Engineer: The starting design is an antibody Fv against a bacterial YCII-related domain-containing protein.

Target: MYLFLVNYKKPLEEVEKNLEAHRAYLDKYYSLKKFIFSGRRNPRTGGCILCNASNEAEVKAIIKEDPFYFKGIADYEILDISLTKYAAGFEKFL

Starting design: VH: QVQLQQSGAELVKPGASVKISCKASGYDFLEVYFNWVKQRPGKGLEWIGQIKPLYDYVNYNGKFKGKATLTADKSSSTAYMQFSSLTSEDSAVYFCARDPLEIPLTFAYWGQGTTLTVSS VL: DIQMTQTTSSLSASLGDRVSISCRASQDVDNLLNWYQQKPDGTVKLLIHYANQLSSGVPSRFSGSGFGTDYSLTITNLEQEDIATYFCQQTEDIPFTFGAGTKLEIK

The predicted pose of the binder on its target:
Amino acid sequence: MYLFLVNYKKPLEEVEKNLEAHRAYLDKYYSLKKFIFSGRRNPRTGGCILCNASNEAEVKAIIKEDPFYFKGIADYEILDISLTKYAAGFEKFL
Amino acid sequence: QVQLQQSGAELVKPGASVKISCKASGYDFLEVYFNWVKQRPGKGLEWIGQIKPLYDYVNYNGKFKGKATLTADKSSSTAYMQFSSLTSEDSAVYFCARDPLEIPLTFAYWGQGTTLTVSS
Amino acid sequence: DIQMTQTTSSLSASLGDRVSISCRASQDVDNLLNWYQQKPDGTVKLLIHYANQLSSGVPSRFSGSGFGTDYSLTITNLEQEDIATYFCQQTEDIPFTFGAGTKLEIK
């Protein structure tokens, strides 16, 4: 299980210009059941994405498709997480 | 199930332009990158660039920027590569290739290749 | 640009042999490395993706290994149909560069 911290490198004006393309990228990986959730951080310095992927190379390949990544709008930090506890019903995402 | 059908061989004169097509099957045309690859006789494979039809976003190998133009027609599920100002150095086989939807950056589907001959 | 080096341009082996083809990148490619087979008729097939993942429909006698800058393709129990040229490719950064290829022949 991988948690992405999406950290903006450009002003929010540039982020907003590319939000539609970024959301289409998210929708692709939701439909492929790779992304479980995404959200904006507060204060709005970036976002996060929870990804269920098999290995780090796959994860890096998925990240490179994000318009925020390849246009240099954001950097990604990747946290490889081994789940130890979760709420009932979460297992449908595993 | 995914198939890429390229246009036929081309014989052209120096200075001409040519447009090579790559028709894709399936309903995921918009959501994947289409890549173009050059192979000269006795030479290796050389990546030209890629296009994602959903945004019409294009990345070029710097060696081909200004030489090749990548486009896509969403209504016909066809990717195109146009060359301008052709020289004998452009004589090669040209492949289109794409990823599987779920496994990016892996050229799993290849067209049959299009032979381009530039001859005076 | 990331340079991909396959130092062996041709390789000759016998049926049933085990062969390994090396590929070195000029910098770390984070296992974003693919292996392709090009048959004599020019058709290209993906064998291995993400350095060590066997691609769909590829026989298990093919395998990939390595990390960082050093990668290999291994073919065990060599068969006649394995006569081809083998290319590595990195997809860590554009331009996506290929090795020069290693031609495999059966003696």

How does it sit?

Analyst: Mostly against target helices. Heavy-chain CDR-H2 covers target A21, F70 and K71, while CDR-H3 lies across target K28, L32 and the A61 to E65 stretch. Light-chain Y50 rests on target A57, E58 and A61, and light-chain D30 and E92 form salt bridges with target K60 and K64. Numbering is sequential along each chain. All structures and binding changes here are computed, not measured.

Engineer: Are heavy-chain Y33W and K52M predicted to strengthen or weaken binding?

Analyst: To strengthen it, making this mutant the incumbent. In CDR-H1, tryptophan packs on target F70, which tyrosine only grazes. In CDR-H2, methionine gives up a salt bridge to target E65 but removes a positive charge near target K28. Either edit could be responsible.

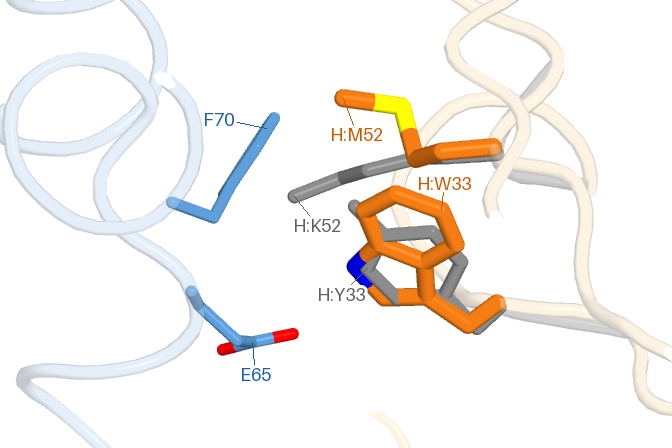
Heavy-chain Y33W and K52M near target E65 and F70, with old side chains gray, new ones orange and target residues blue. In every panel, a dashed line is a polar contact in that particular model; some don't hold up in repeat predictions, and the text doesn't count them.

Engineer: What do heavy-chain Y55F and light-chain Y50T do to affinity?

Analyst: They lower it, as modelled. Phenylalanine keeps target A21 and A24 and adds E20. Threonine, in CDR-L2, retains target A57 but loses E58 and A61, so its shorter reach is the likelier cost.

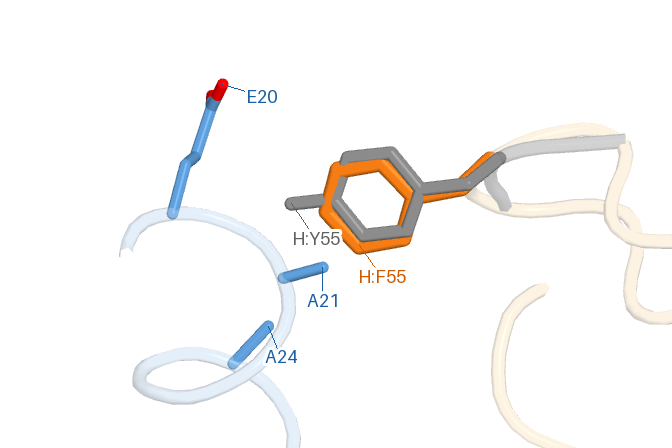
Heavy-chain Y55F beside target E20, A21 and A24.

Engineer: Is the binder worse than the incumbent after heavy-chain Y55M and E102D?

Analyst: No, predicted binding is about the same. Methionine holds target A21 and lets go of A24, while the shorter acid in CDR-H3 still touches target L32. The incumbent stays.

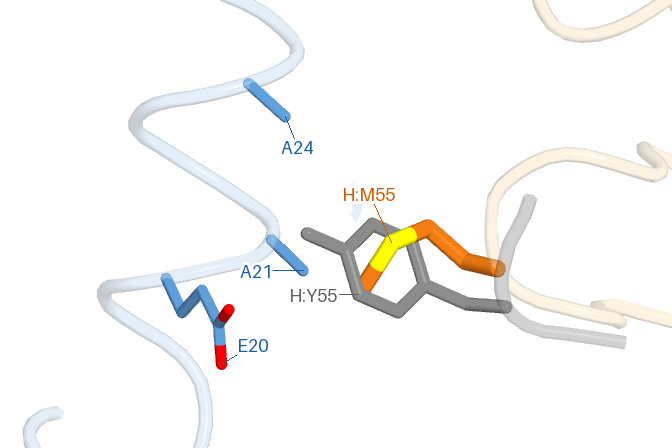
Heavy-chain Y55M beside target E20, A21 and A24.

Engineer: Imagine a mutant differing from the incumbent only by light-chain Y50V and E92D. How does it compare?

Analyst: Its expected affinity is far lower. Aspartate, in CDR-L3, preserves the salt bridge and backbone hydrogen bond to target K64. Valine, like threonine, reaches only target A57, which suggests small branched side chains leave this patch underfilled.

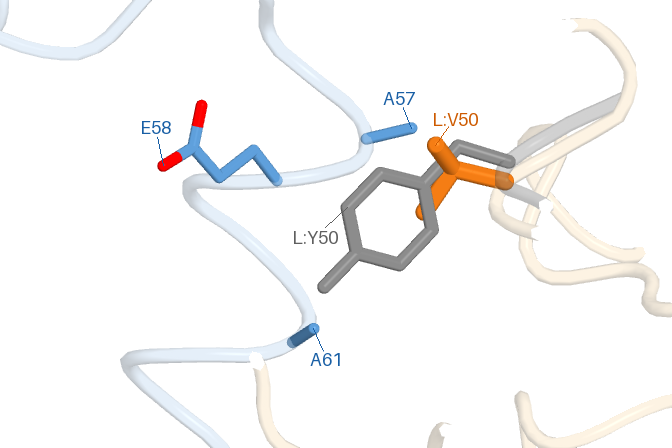
Light-chain Y50V facing target A57, E58 and A61.

Engineer: Is the version with heavy-chain W33A and light-chain T91V a better binder?

Analyst: Yes, it is predicted to be, and both edits carry forward. Alanine drops the contact with target F70, but heavy-chain M52 takes it up, and heavy-chain L54 settles on target A24 and K28. Valine, like the threonine it replaces, only skims target K64. Removing the bulky ring may let CDR-H2 repack.

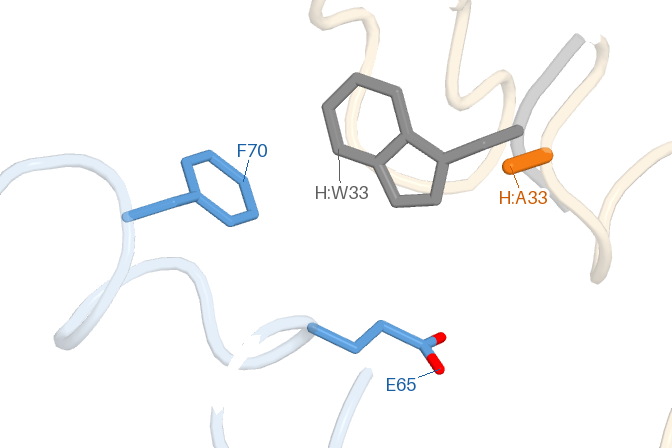
Heavy-chain W33A near target E65 and F70.

Engineer: Do heavy-chain L54Y and Y57V, with light-chain D30H and Y50F, strengthen or weaken predicted binding?

Analyst: They weaken it. The new tyrosine hydrogen-bonds to target A24's backbone but leaves K28, valine loses target K71, and histidine, in CDR-L1, forfeits the salt bridge to target K60. Phenylalanine keeps the old contacts. No single loss can take the blame.

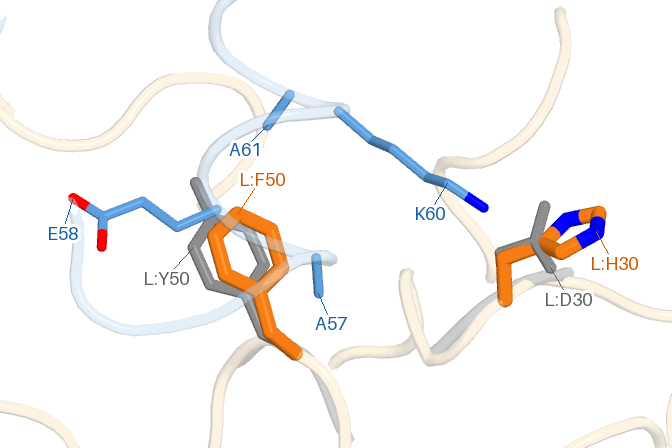
Light-chain Y50F and D30H against target A57, E58, K60 and A61.

Engineer: What happens to affinity with heavy-chain L101F and P104K, plus light-chain D30N and N31T?

Analyst: The predicted drop is large. Proline's packing on target A61 and I62 gives way to a lysine near target K28, where like charges probably repel. Asparagine loses the salt bridge to target K60. Phenylalanine still meets target L32, and threonine remains peripheral.

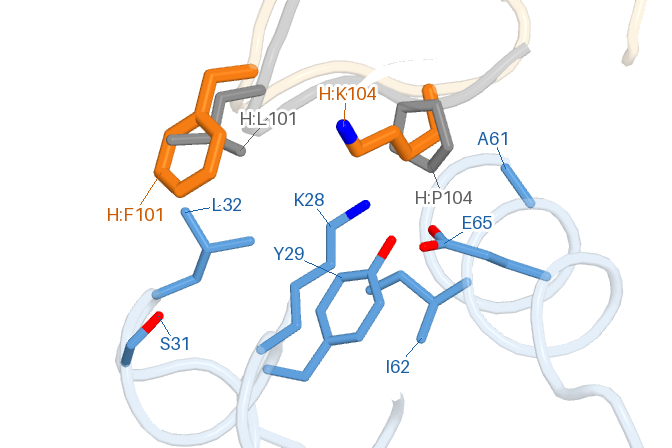
Heavy-chain P104K and L101F amid target K28, L32, A61 and I62.

Engineer: Is it a worse binder after heavy-chain P104L and L105N?

Analyst: Yes, much worse in the prediction. The new leucine shifts from target A61 and I62 to K64 and E65, and polar asparagine loses the packing on target A61 and K64. Several light-chain contacts also go. Heavy-chain E102 gains a salt bridge to target K34, apparently too little to offset displacing this nonpolar pair.

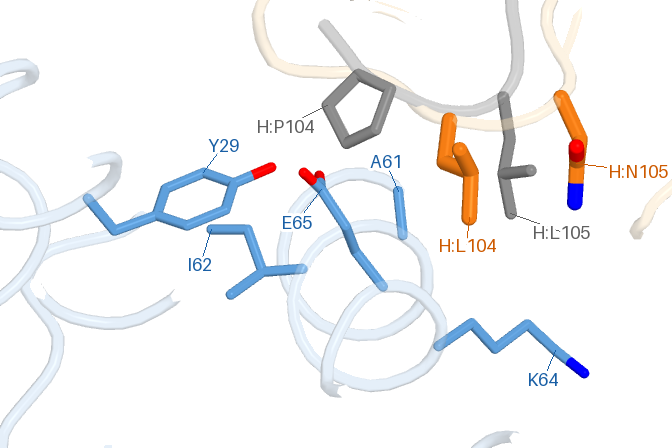
Heavy-chain P104L and L105N near target A61, I62, K64 and E65.

Engineer: Suppose only heavy-chain L105F and light-chain E92D change. Where does affinity land?

Analyst: Roughly level with the incumbent's, as computed, so neither is kept. Phenylalanine preserves the packing on target A61 and K64 and adds E65, while aspartate keeps its salt bridge. That tolerance points further toward light-chain Y50V as the earlier problem.

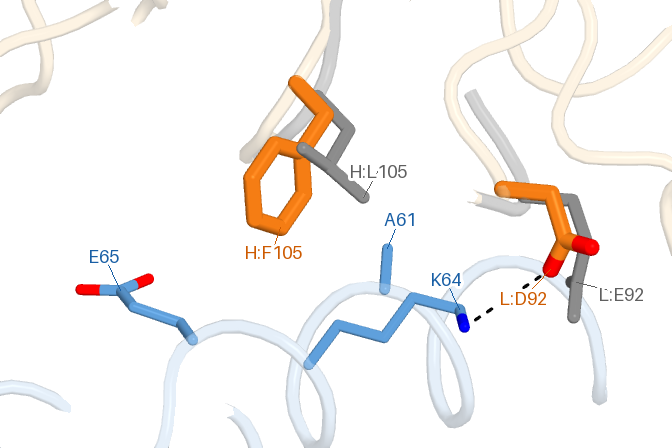
Heavy-chain L105F and light-chain E92D beside target A61, K64 and E65.

Engineer: Do heavy-chain L54F and light-chain V91W make a better binder?

Analyst: No, a far poorer one is predicted. Phenylalanine keeps target K28 but loses A24. Tryptophan adds packing on target A61 and K64, while light-chain D30 stops packing on target K60. Crowding is possible, though the contacts don't explain so large a fall.

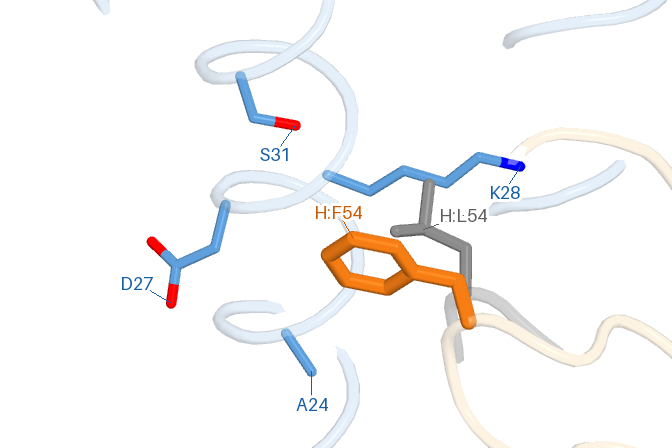
Heavy-chain L54F near target A24 and K28, with the old binder laid onto the new pose.

Engineer: Which way should binding move with heavy-chain L30T and E31L, plus light-chain N31G and Y50L?

Analyst: It is predicted to strengthen, and this mutant becomes the incumbent. Light-chain L50 gives up target A61 but, unlike threonine or valine, keeps E58, which heavy-chain I103 now also contacts. Heavy-chain L31 retains the backbone hydrogen bond to target K28, while the threonine and glycine make little or no contact. The credit can't be divided.

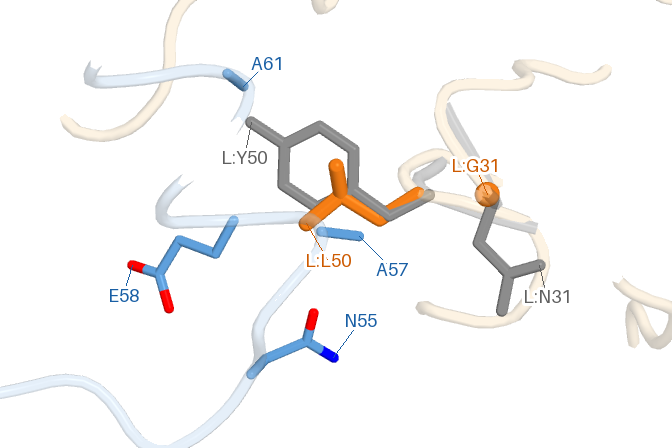
Light-chain Y50L and N31G near target N55, A57, E58 and A61.

Engineer: How do heavy-chain P104L and light-chain E92Q affect affinity?

Analyst: They lower the predicted affinity. Leucine again abandons target A61 and I62, touching only E65, so compact proline seems the better fit. Glutamine still hydrogen-bonds to target K64 but lacks the charge for a salt bridge.

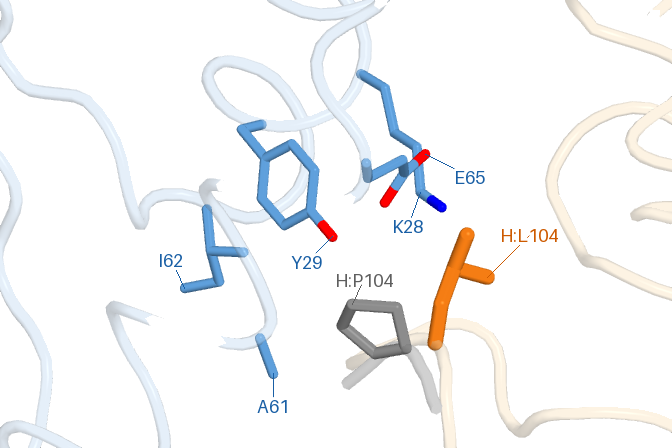
Heavy-chain P104L near target A61, I62 and E65.

Engineer: Does the binder get worse with heavy-chain Y57A and light-chain D30E?

Analyst: No, modelled binding holds steady, and the incumbent remains. Alanine loses target K71 yet still touches F70, so the ring looks dispensable. Glutamate keeps the salt bridge to target K60, suggesting charge matters more than length there.

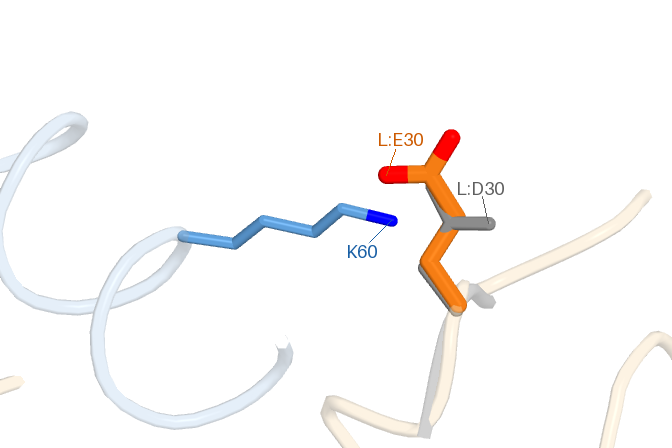
Light-chain D30E beside target K60.

Engineer: Picture the incumbent with just heavy-chain Y55L and light-chain D30Q. How does that compare?

Analyst: Predicted affinity is much lower. In this incumbent, heavy-chain Y55 has moved to pack on target Y25, E65, P67 and F70, hydrogen-bonding to E65. Leucine touches target A21, P67 and F70 but loses Y25 and that bond. Glutamine trades the salt bridge to target K60 for a hydrogen bond. Both losses may contribute.

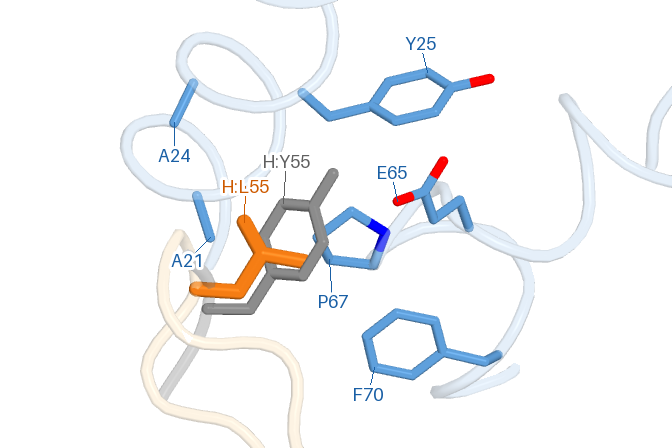
Heavy-chain Y55L among target A21, Y25, E65, P67 and F70.

Engineer: Is a mutant with heavy-chain L101Q and light-chain L50Y better than the incumbent?

Analyst: No, it is expected to bind less well. Polar glutamine only brushes target L32, where leucine packs. Tyrosine regains target A61, but heavy-chain I103 comes off target E58 and light-chain L32 off target A61. Either edit could account for it.

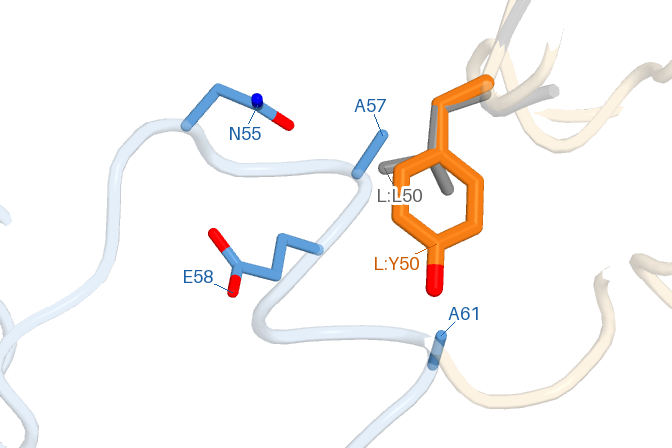
Light-chain L50Y facing target A57, E58 and A61.

Engineer: Which design comes out best overall?

Analyst: The one with heavy-chain L30T, E31L, Y33A and K52M and light-chain N31G, Y50L and T91V. It is predicted to bind far better than the start, with a confidently modelled interface.

Final design: VH: QVQLQQSGAELVKPGASVKISCKASGYDFTLVAFNWVKQRPGKGLEWIGQIMPLYDYVNYNGKFKGKATLTADKSSSTAYMQFSSLTSEDSAVYFCARDPLEIPLTFAYWGQGTTLTVSS VL: DIQMTQTTSSLSASLGDRVSISCRASQDVDGLLNWYQQKPDGTVKLLIHLANQLSSGVPSRFSGSGFGTDYSLTITNLEQEDIATYFCQQVEDIPFTFGAGTKLEIK

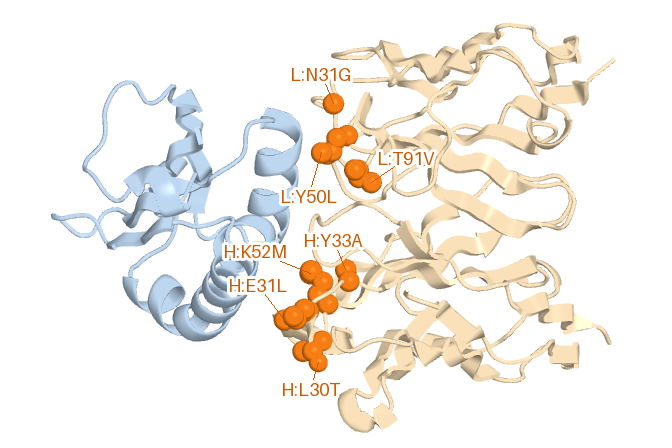
The final complex, with the target pale blue, the binder pale orange and side chains that differ from the start as orange spheres.

Engineer: So what does this target want from a binder?

Analyst: The edits come in groups, so each preference is an inference. The predictions favor nonpolar CDR-H3 packing: heavy-chain P104 on target A61 and I62, leucine or phenylalanine at heavy-chain 105, and heavy-chain L101 on target L32. They favor acids at light-chain 30 and 92, opposite target K60 and K64, and a leucine at light-chain 50 that reaches target E58. In CDR-H2, they favor heavy-chain M52 on target F70 with a small residue at heavy-chain 33, heavy-chain L54 on target A24 and K28, and heavy-chain Y55 where it can bond to target E65.

They argue against lysines near target K28, neutralizing either light-chain acid, polar side chains at heavy-chain 101 and 105, and short branched ones at light-chain 50. Aromatics at heavy-chain 54 or light-chain 91 also appear only in mutants predicted to bind worse.